Scientist: The site on bacterial peptide deformylase, the enzyme that trims the formyl group from new proteins, poses a mixed problem. Leu10, Leu101, Phe157 and Trp159 offer greasy surface, but Lys9 sits at one side and Asp153 and Glu154 at another. A binder has to cover the first group without leaving the charges unanswered. What are we working with?

Colleague: An 80-residue minibinder that lays strands and a loop over that surface. Every pose, contact and binding outcome we discuss comes from a structure prediction model, not from a laboratory measurement.

Target, peptide deformylase: MKTTHDILKLGDPKLYQTCEPVLQSELPQVPEWTKQLHEAMEDIRRVYGFGRGIAAPQLGIMKRMFYLNLDRPYVVINPELKNLSSEKFELWDDCMSFPNLFVKVERHQSLTLEYRDENWEKQSWQVDGAISELIQHEYDHLDGVLCTMRAMDEKSFRWRV

Starting binder, the first reference: KKKFEIVIRVFRPKDSDDDDDLVVVIQQVEVDENGKKKIINEDSGMLIGDESEDDPNLTPEELEKEGYKEIFEQVIEYER

Predicted starting complex, target first:
Amino acid sequence: MKTTHDILKLGDPKLYQTCEPVLQSELPQVPEWTKQLHEAMEDIRRVYGFGRGIAAPQLGIMKRMFYLNLDRPYVVINPELKNLSSEKFELWDDCMSFPNLFVKVERHQSLTLEYRDENWEKQSWQVDGAISELIQHEYDHLDGVLCTMRAMDEKSFRWRV
Amino acid sequence: KKKFEIVIRVFRPKDSDDDDDLVVVIQQVEVDENGKKKIINEDSGMLIGDESEDDPNLTPEELEKEGYKEIFEQVIEYER
């Protein structure tokens, strides 16, 4: 069973690597990857009291996949971000790979997420606000980008109190 | 335009495998025209755990004296 201790932490080399696409032939492996991401997400909620997303590379699964726990679970395979709005907003972003550190970043207000679901069916989802931010955060993990890399200046870091 | 770096450094106590012991140091560095670097801000904290305690900020030198080893460093460049 995956726990918060299995989540790779700031400085782990795997967090900085670009993930490989999931192949359709690998679809039989997706249920096990999903189970692991789900277990880690449930433990994040138990330990920290919140958590809405986790990317596969955060468990060392170096595939272009992430898991969202919102109104329902979303399994997001081989995502592409389209129609990124020119409008952006600032927020203090967090990440379970560095739970005590918040980073002020700029995110696109809206986007269209195109992806394959757990049944390999194409999906298109137009999102804004908090969900747009969440998707950009998880998408970045697939390219080895942490929100620390998106900090704008010395005032963009804050420790959890 | 002035050049700056944000330097993120991660330290681990020697002989510890526990991520709960990781310390992060964040440095803002000013880089002059000749590439000379000066730290203009520095802060540190525990990566995991309860940060409500009154732990003193430790410099990289102080961490090394306390038996920590730097295991990761990332530089983010920006201009202002």

Scientist: Step 1 is Tyr78Lys/Arg80Asn, both on the binder's strand 4. What do the old residues touch?

Colleague: Tyr78 lies against target Asp153 and hydrogen-bonds to Glu154, while Arg80 forms a salt bridge with Glu154. The pair comes out level with the reference in the prediction, so the reference stays. Lys78 now hydrogen-bonds to the backbone of Ala151, and Asn80 has no steady contact. Perhaps the new hydrogen bond offsets what is lost at Glu154.

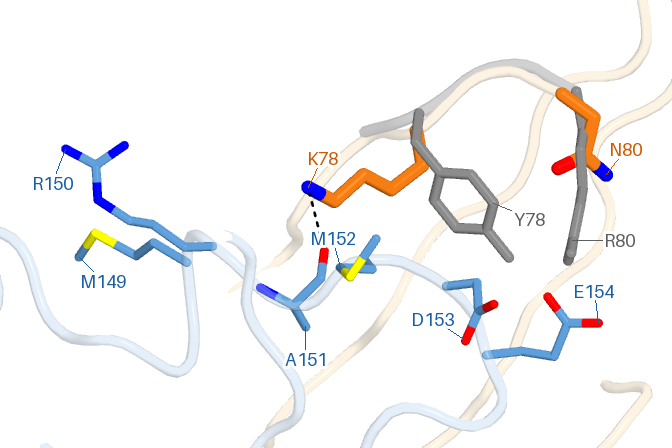
Tyr78Lys/Arg80Asn near target Met149 to Glu154, with the old side chains gray, the new ones orange and the target's residues blue. In every panel, a dashed line is a polar contact in that particular model; the text counts only contacts that most of the models share.

Scientist: Step 2 is Phe72Ile/Arg80Trp. Where does Phe72 sit?

Colleague: Also on strand 4, against target Gly11 and Tyr16; Arg80 still has its salt bridge with Glu154. The double mutation ranks far worse and is dropped. The model no longer settles on a reliable pose, so there are no new contacts to read. Isoleucine lacks an aromatic ring to set against Tyr16, and tryptophan lacks arginine's charge; either could matter.

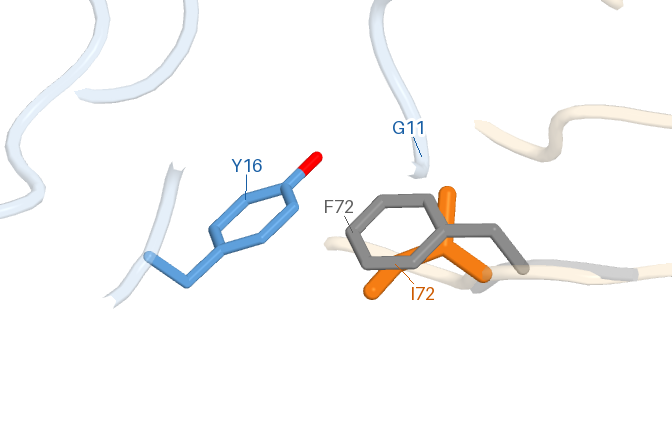
Phe72Ile beside target Gly11 and Tyr16.

Scientist: Step 3 is Ser44Asp/Leu47Tyr, at the end of strand 3 and in the loop after it.

Colleague: Ser44 only grazes target Trp159. Leu47 does more: it nestles among Lys9, Leu10 and Phe98, and its backbone hydrogen-bonds with that of Asn100. The predicted effect is strongly negative, and the reference is unchanged. The pose is again unreliable, and this pair can't tell us whether the new charge or the bulkier ring is to blame.

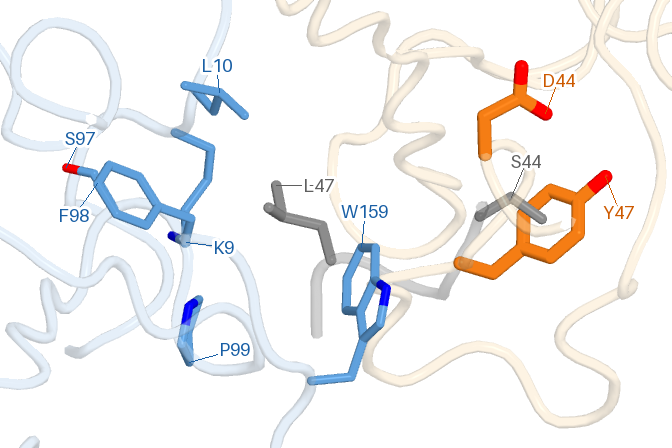
Ser44Asp/Leu47Tyr laid onto the earlier design's pose, near target Lys9, Leu10, Phe98 and Trp159.

Scientist: Step 4 is a single mutation, Ile76Leu. It keeps the size and the greasiness and moves only the branch point.

Colleague: Ile76, on strand 4, rests on target Met149. The change is computed to be favorable, so Leu76 joins the reference. Leucine reaches Ala151 as well as Met149, and nearby Gln74 gains hydrogen bonds to Thr148's side chain and backbone. The likely reason is a better fit of the same nonpolar bulk.

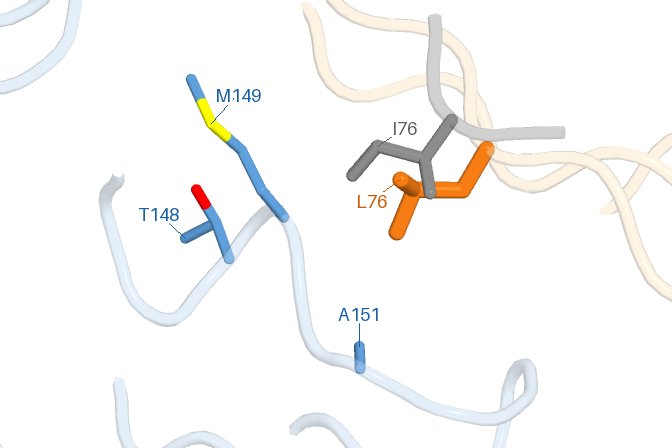
Ile76Leu near target Thr148, Met149 and Ala151.

Scientist: Step 5 is Asp20Asn/Tyr78Met. One removes a loop charge, the other trades a phenol for a flexible thioether.

Colleague: Asp20 has a faint contact with target His5; Tyr78 has Asp153 and its hydrogen bond to Glu154. This pair ranks worse, and the reference stands. Asn20 is still only near His5. Met78 keeps Asp153 but loses the Glu154 hydrogen bond, and Gln28 loses its own there too. Methionine's side chain has no good hydrogen-bonding group, unlike tyrosine or the lysine of step 1, which may be part of the reason.

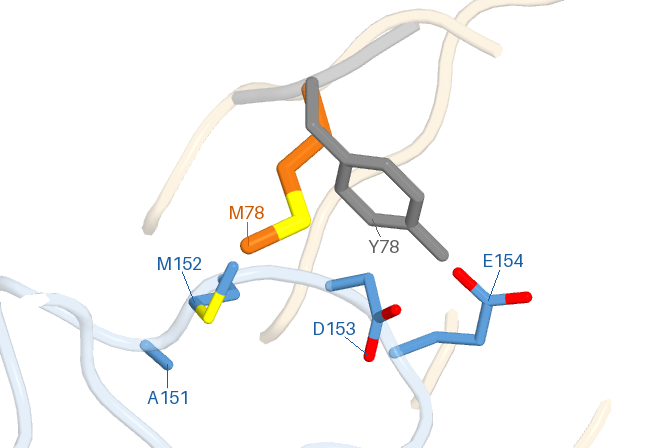
Tyr78Met near target Ala151, Met152, Asp153 and Glu154.

Scientist: Step 6 is Leu47Tyr by itself, with Ser44 left alone.

Colleague: The old contacts are those from step 3: Lys9, Leu10, Phe98 and the backbone pairing with Asn100. Alone, the mutation still comes out far behind in the prediction, and leucine stays. Yet Tyr47 touches Lys9, Leu10, Phe98 and Pro99 and hydrogen-bonds to Leu10's backbone. What disappears is the backbone pairing with Asn100, along with Ile48's contact with Pro99. The larger ring may disturb the loop, but the contacts don't fully account for so large a drop.

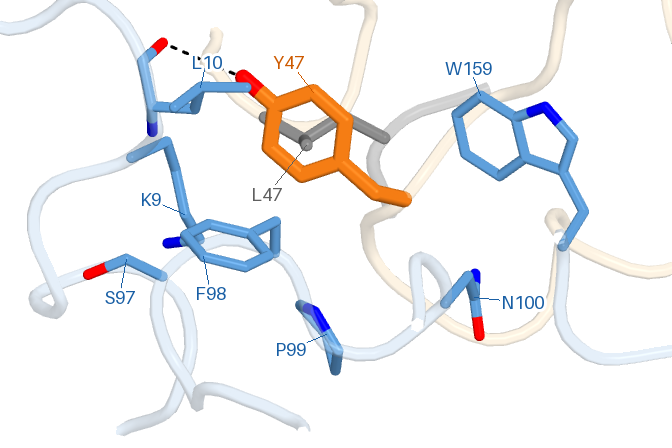
Leu47Tyr near target Lys9, Leu10, Phe98, Pro99 and Asn100.

Scientist: Step 7 is Ile6Pro, on strand 1.

Colleague: Ile6 covers target Asp153, Glu154 and Phe157. The mutation is computed to be strongly unfavorable, and isoleucine is kept. No dependable pose remains. Proline has no backbone NH to give to strand pairing, so it probably upsets strand 1 itself.

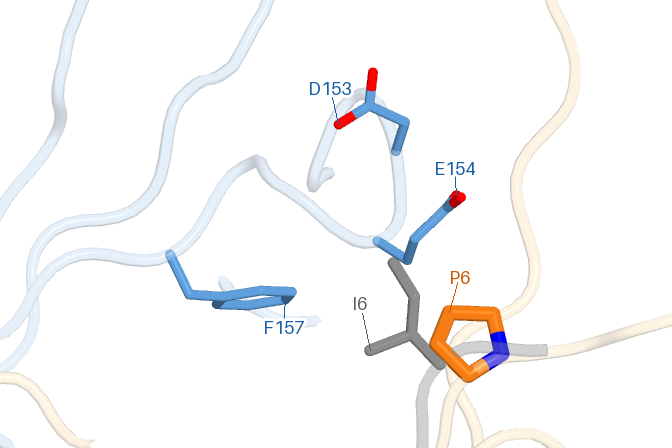
Ile6Pro near target Asp153, Glu154 and Phe157.

Scientist: Step 8 is Phe72Met/Gln74Phe, which moves the aromatic ring two residues along strand 4.

Colleague: Phe72 holds Gly11 and Tyr16. Gln74 hydrogen-bonds to Thr148, side chain and backbone, and lies against Thr148 and Met149. The swap ranks far worse, so both old residues remain. With no trustworthy pose, the cause is open: position 72 loses its ring, and position 74 loses its hydrogen-bonding amide.

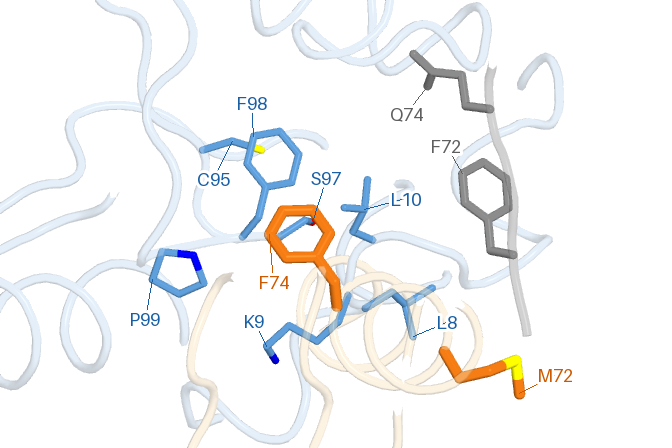
Phe72Met/Gln74Phe laid onto the earlier design's pose, with target residues including Leu10, Phe98 and Pro99.

Scientist: Step 9 is Val24Ile/Ile26Ala, both on strand 2. One side chain grows, the other shrinks.

Colleague: Val24 sits on target Leu10 and Trp159, Ile26 on Leu101 and Phe157. The predicted effect is negative, and large; the reference holds. Ile24 shifts to Leu101 and Trp159, and Ala26 makes no steady contact. Alanine is probably too short to fill the space over Leu101 and Phe157, though the pair was not separated.

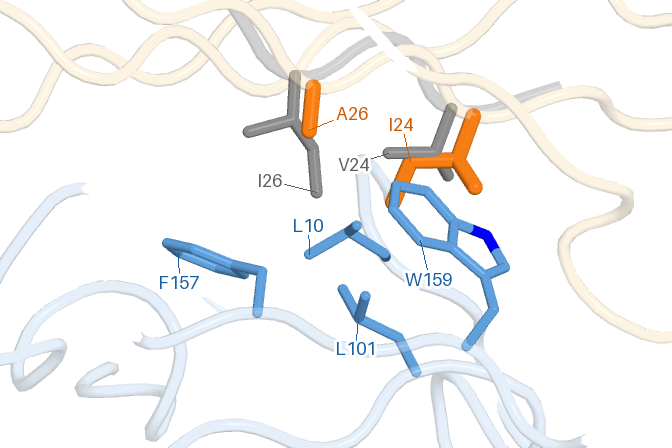
Val24Ile/Ile26Ala near target Leu10, Leu101, Phe157 and Trp159.

Scientist: Step 10 is Phe72Ile/Gln74Val, so both positions become branched and aliphatic.

Colleague: The stakes are the same as in step 8: Gly11 and Tyr16 for Phe72, Thr148 and Met149 for Gln74. It falls far behind in the prediction and is discarded. The pose is uncertain once more. Valine can't replace glutamine's side-chain hydrogen bonds, and isoleucine brings no ring, but the two effects stay entangled.

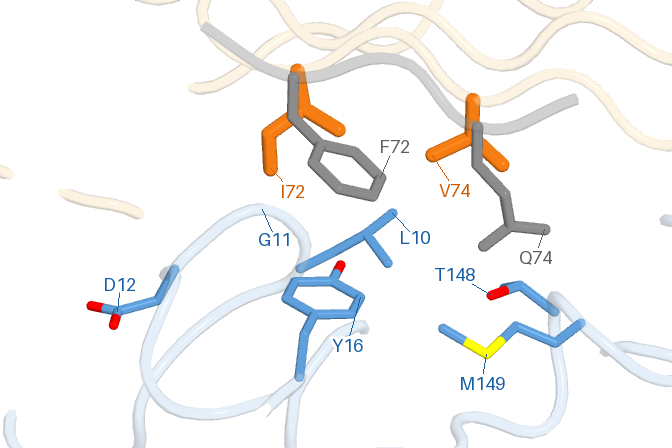
Phe72Ile/Gln74Val laid onto the earlier design's pose, near target Gly11, Tyr16, Thr148 and Met149.

Scientist: Step 11 is Ser44Gln/Phe72Leu.

Colleague: Ser44 grazes Trp159; Phe72 has its usual place against Gly11 and Tyr16. This one also ranks far worse, and the reference is untouched. No pose can be relied on. Leucine is the third aliphatic residue type tried at 72, always with a partner, so a need for an aromatic there is a reasonable suspicion rather than a proven point.

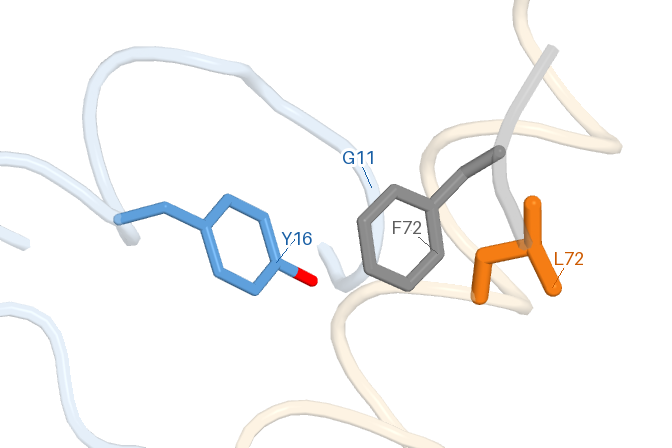
Phe72Leu laid onto the earlier design's pose, beside target Gly11 and Tyr16.

Scientist: Step 12 is Gln28Glu/Ile48Pro, one on strand 2 and one in the loop that holds Leu47.

Colleague: Gln28 hydrogen-bonds to target Glu154, and Ile48 lies on Lys9 and Pro99. The pair is computed to be unfavorable, so neither mutation is kept. Glu28 puts a negative charge beside Glu154, a likely cost. Pro48 gives up Lys9 and Pro99 for a backbone hydrogen bond to the target's Tyr48, and Asp43 loses its hydrogen bond to Trp159.

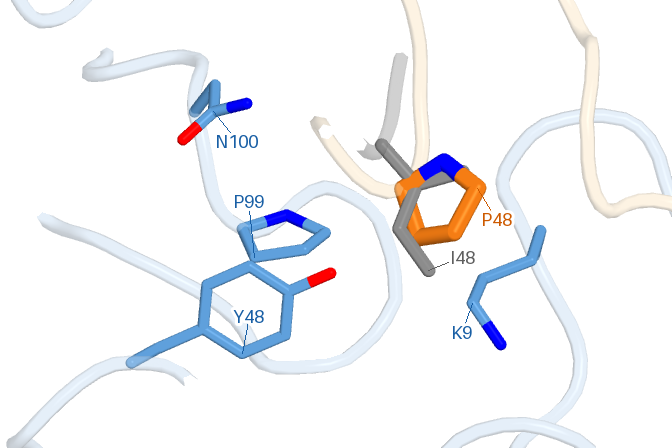
Ile48Pro near target Lys9, Tyr48, Pro99 and Asn100.

Scientist: Step 13 is Ile48Gln/Phe72His. Both new side chains are more polar.

Colleague: They replace Ile48 on Lys9 and Pro99, and Phe72 on Gly11 and Tyr16. The pair ranks better, and both mutations enter the reference. Gln48 hydrogen-bonds to Lys9 while still touching Pro99, and its backbone hydrogen-bonds to Asn100. His72 keeps Gly11 and Tyr16 and adds a hydrogen bond to Tyr16. Added polar contacts without lost packing may explain the gain, but the credit can't be divided.

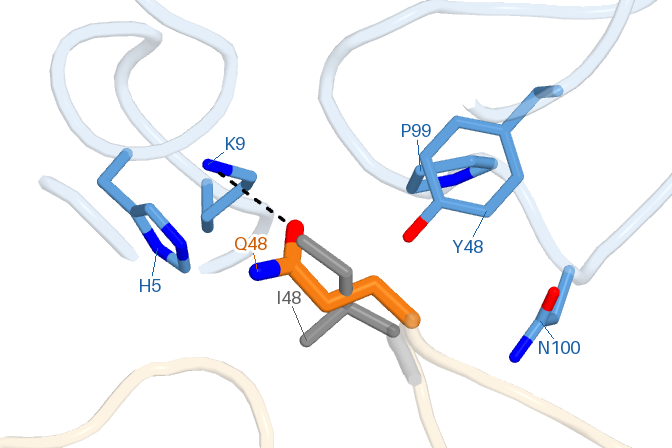
Ile48Gln near target His5, Lys9, Tyr48, Pro99 and Asn100.

Scientist: Step 14 is Asp19Glu/Glu51Tyr, two loop positions.

Colleague: Asp19 forms a salt bridge with target Lys9; Glu51 is only loosely near Asn100 and Arg160. The prediction shows essentially no change, and the reference remains as it was. Glu19 keeps the salt bridge but comes near Asp12, a like charge. Tyr51 has only faint contact with Arg160 and Val161. Little of substance changes, which fits the result.

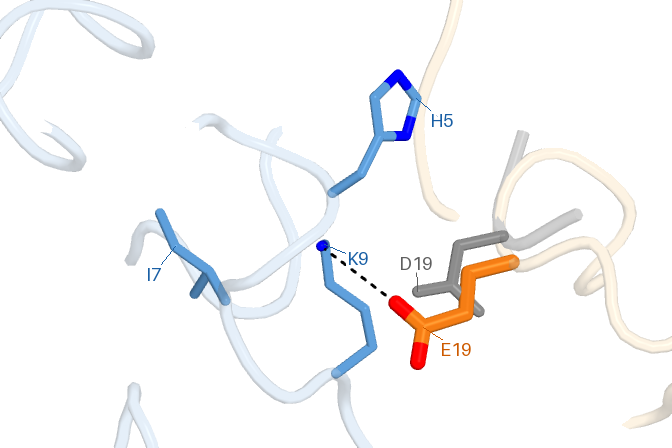
Asp19Glu near target His5, Ile7 and Lys9.

Scientist: Step 15 is Gly45Val/His72Lys.

Colleague: Gly45, on strand 3, just brushes Trp159, while His72 has Gly11, Tyr16 and the Tyr16 hydrogen bond. The predicted effect is severely negative, so glycine and histidine stay. The pose is not reliable. Lysine lacks a ring and valine adds bulk where there was none; either might be responsible.

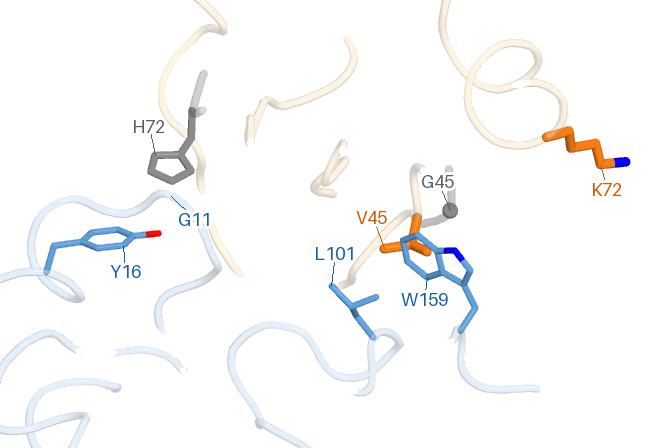
Gly45Val/His72Lys laid onto the earlier design's pose, near target Gly11, Tyr16, Leu101 and Trp159.

Scientist: Step 16 is Ile8Leu/Asp19Pro, on strand 1 and in the loop after it.

Colleague: Ile8 touches target Thr148 and Phe157; Asp19 has its salt bridge with Lys9. The pair comes out ahead in the prediction, and both mutations are adopted. Leu8 trades Phe157 for Leu10 and keeps Thr148. Pro19 gives up the salt bridge but lies on His5 and Lys9, and Leu22 and Gln48 now also lie against Lys9. Extra packing around Lys9 may repay the lost charge pair, though the two mutations were not tested apart.

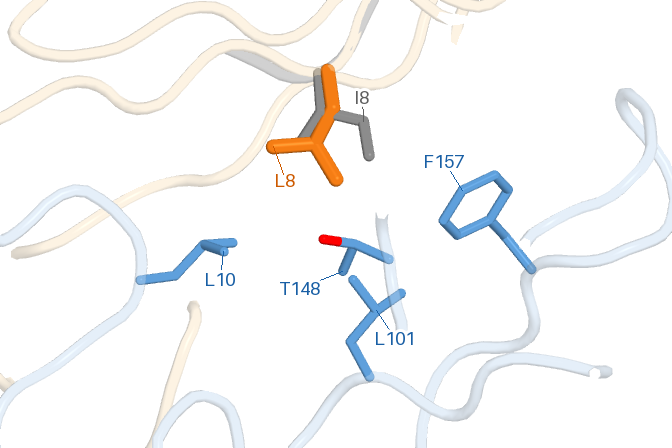
Ile8Leu near target Leu10, Leu101, Thr148 and Phe157.

Scientist: So where does the reference end up?

Colleague: With Ile8Leu, Asp19Pro, Ile48Gln, Phe72His and Ile76Leu. This last reference is the best design overall, and it ranks far better than the start.

Final binder: KKKFEIVLRVFRPKDSDDPDDLVVVIQQVEVDENGKKKIINEDSGMLQGDESEDDPNLTPEELEKEGYKEIHEQVLEYER

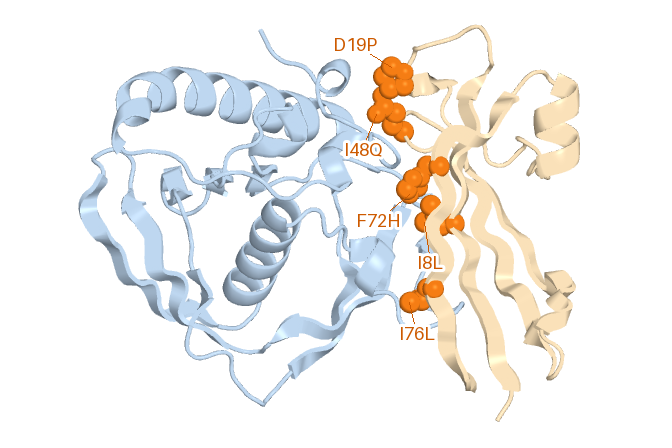
The whole final complex, with the target pale blue, the binder pale orange and the side chains that differ from the start as orange spheres.

Scientist: What does this target want from a binder, then?

Colleague: The predictions favor nonpolar side chains over the greasy center: Ile6, Leu8, Val24 and Ile26 around Leu10, Leu101 and Phe157, with Leu76 by Ala151. Leu76 earned its place alone; Leu8 came with Pro19. Leu47 should stay, since tyrosine fails there even by itself, and so should Ile6, at least against proline. Shrinking Ile26 to alanine looks costly, though Val24 changed with it.

At 72, facing Gly11 and Tyr16, they favor an aromatic, phenylalanine or histidine. Isoleucine, methionine, leucine and lysine all did badly, but always alongside another mutation. Gln74 is worth keeping for Thr148, with the same caution.

Scientist: And the charged edges?

Colleague: Near Lys9, Gln48 is favored as part of a pair, and position 19 accepts aspartate, glutamate or proline. Near Glu154, hydrogen-bonding or positive side chains such as Gln28, Tyr78 and Arg80 make sense, but 78 and 80 have some freedom, since lysine with asparagine came out level. The things to avoid are a negative charge facing Glu154, proline within strand 1, and extra bulk at Leu47. The first of those rests on a paired mutation, so it is the least certain.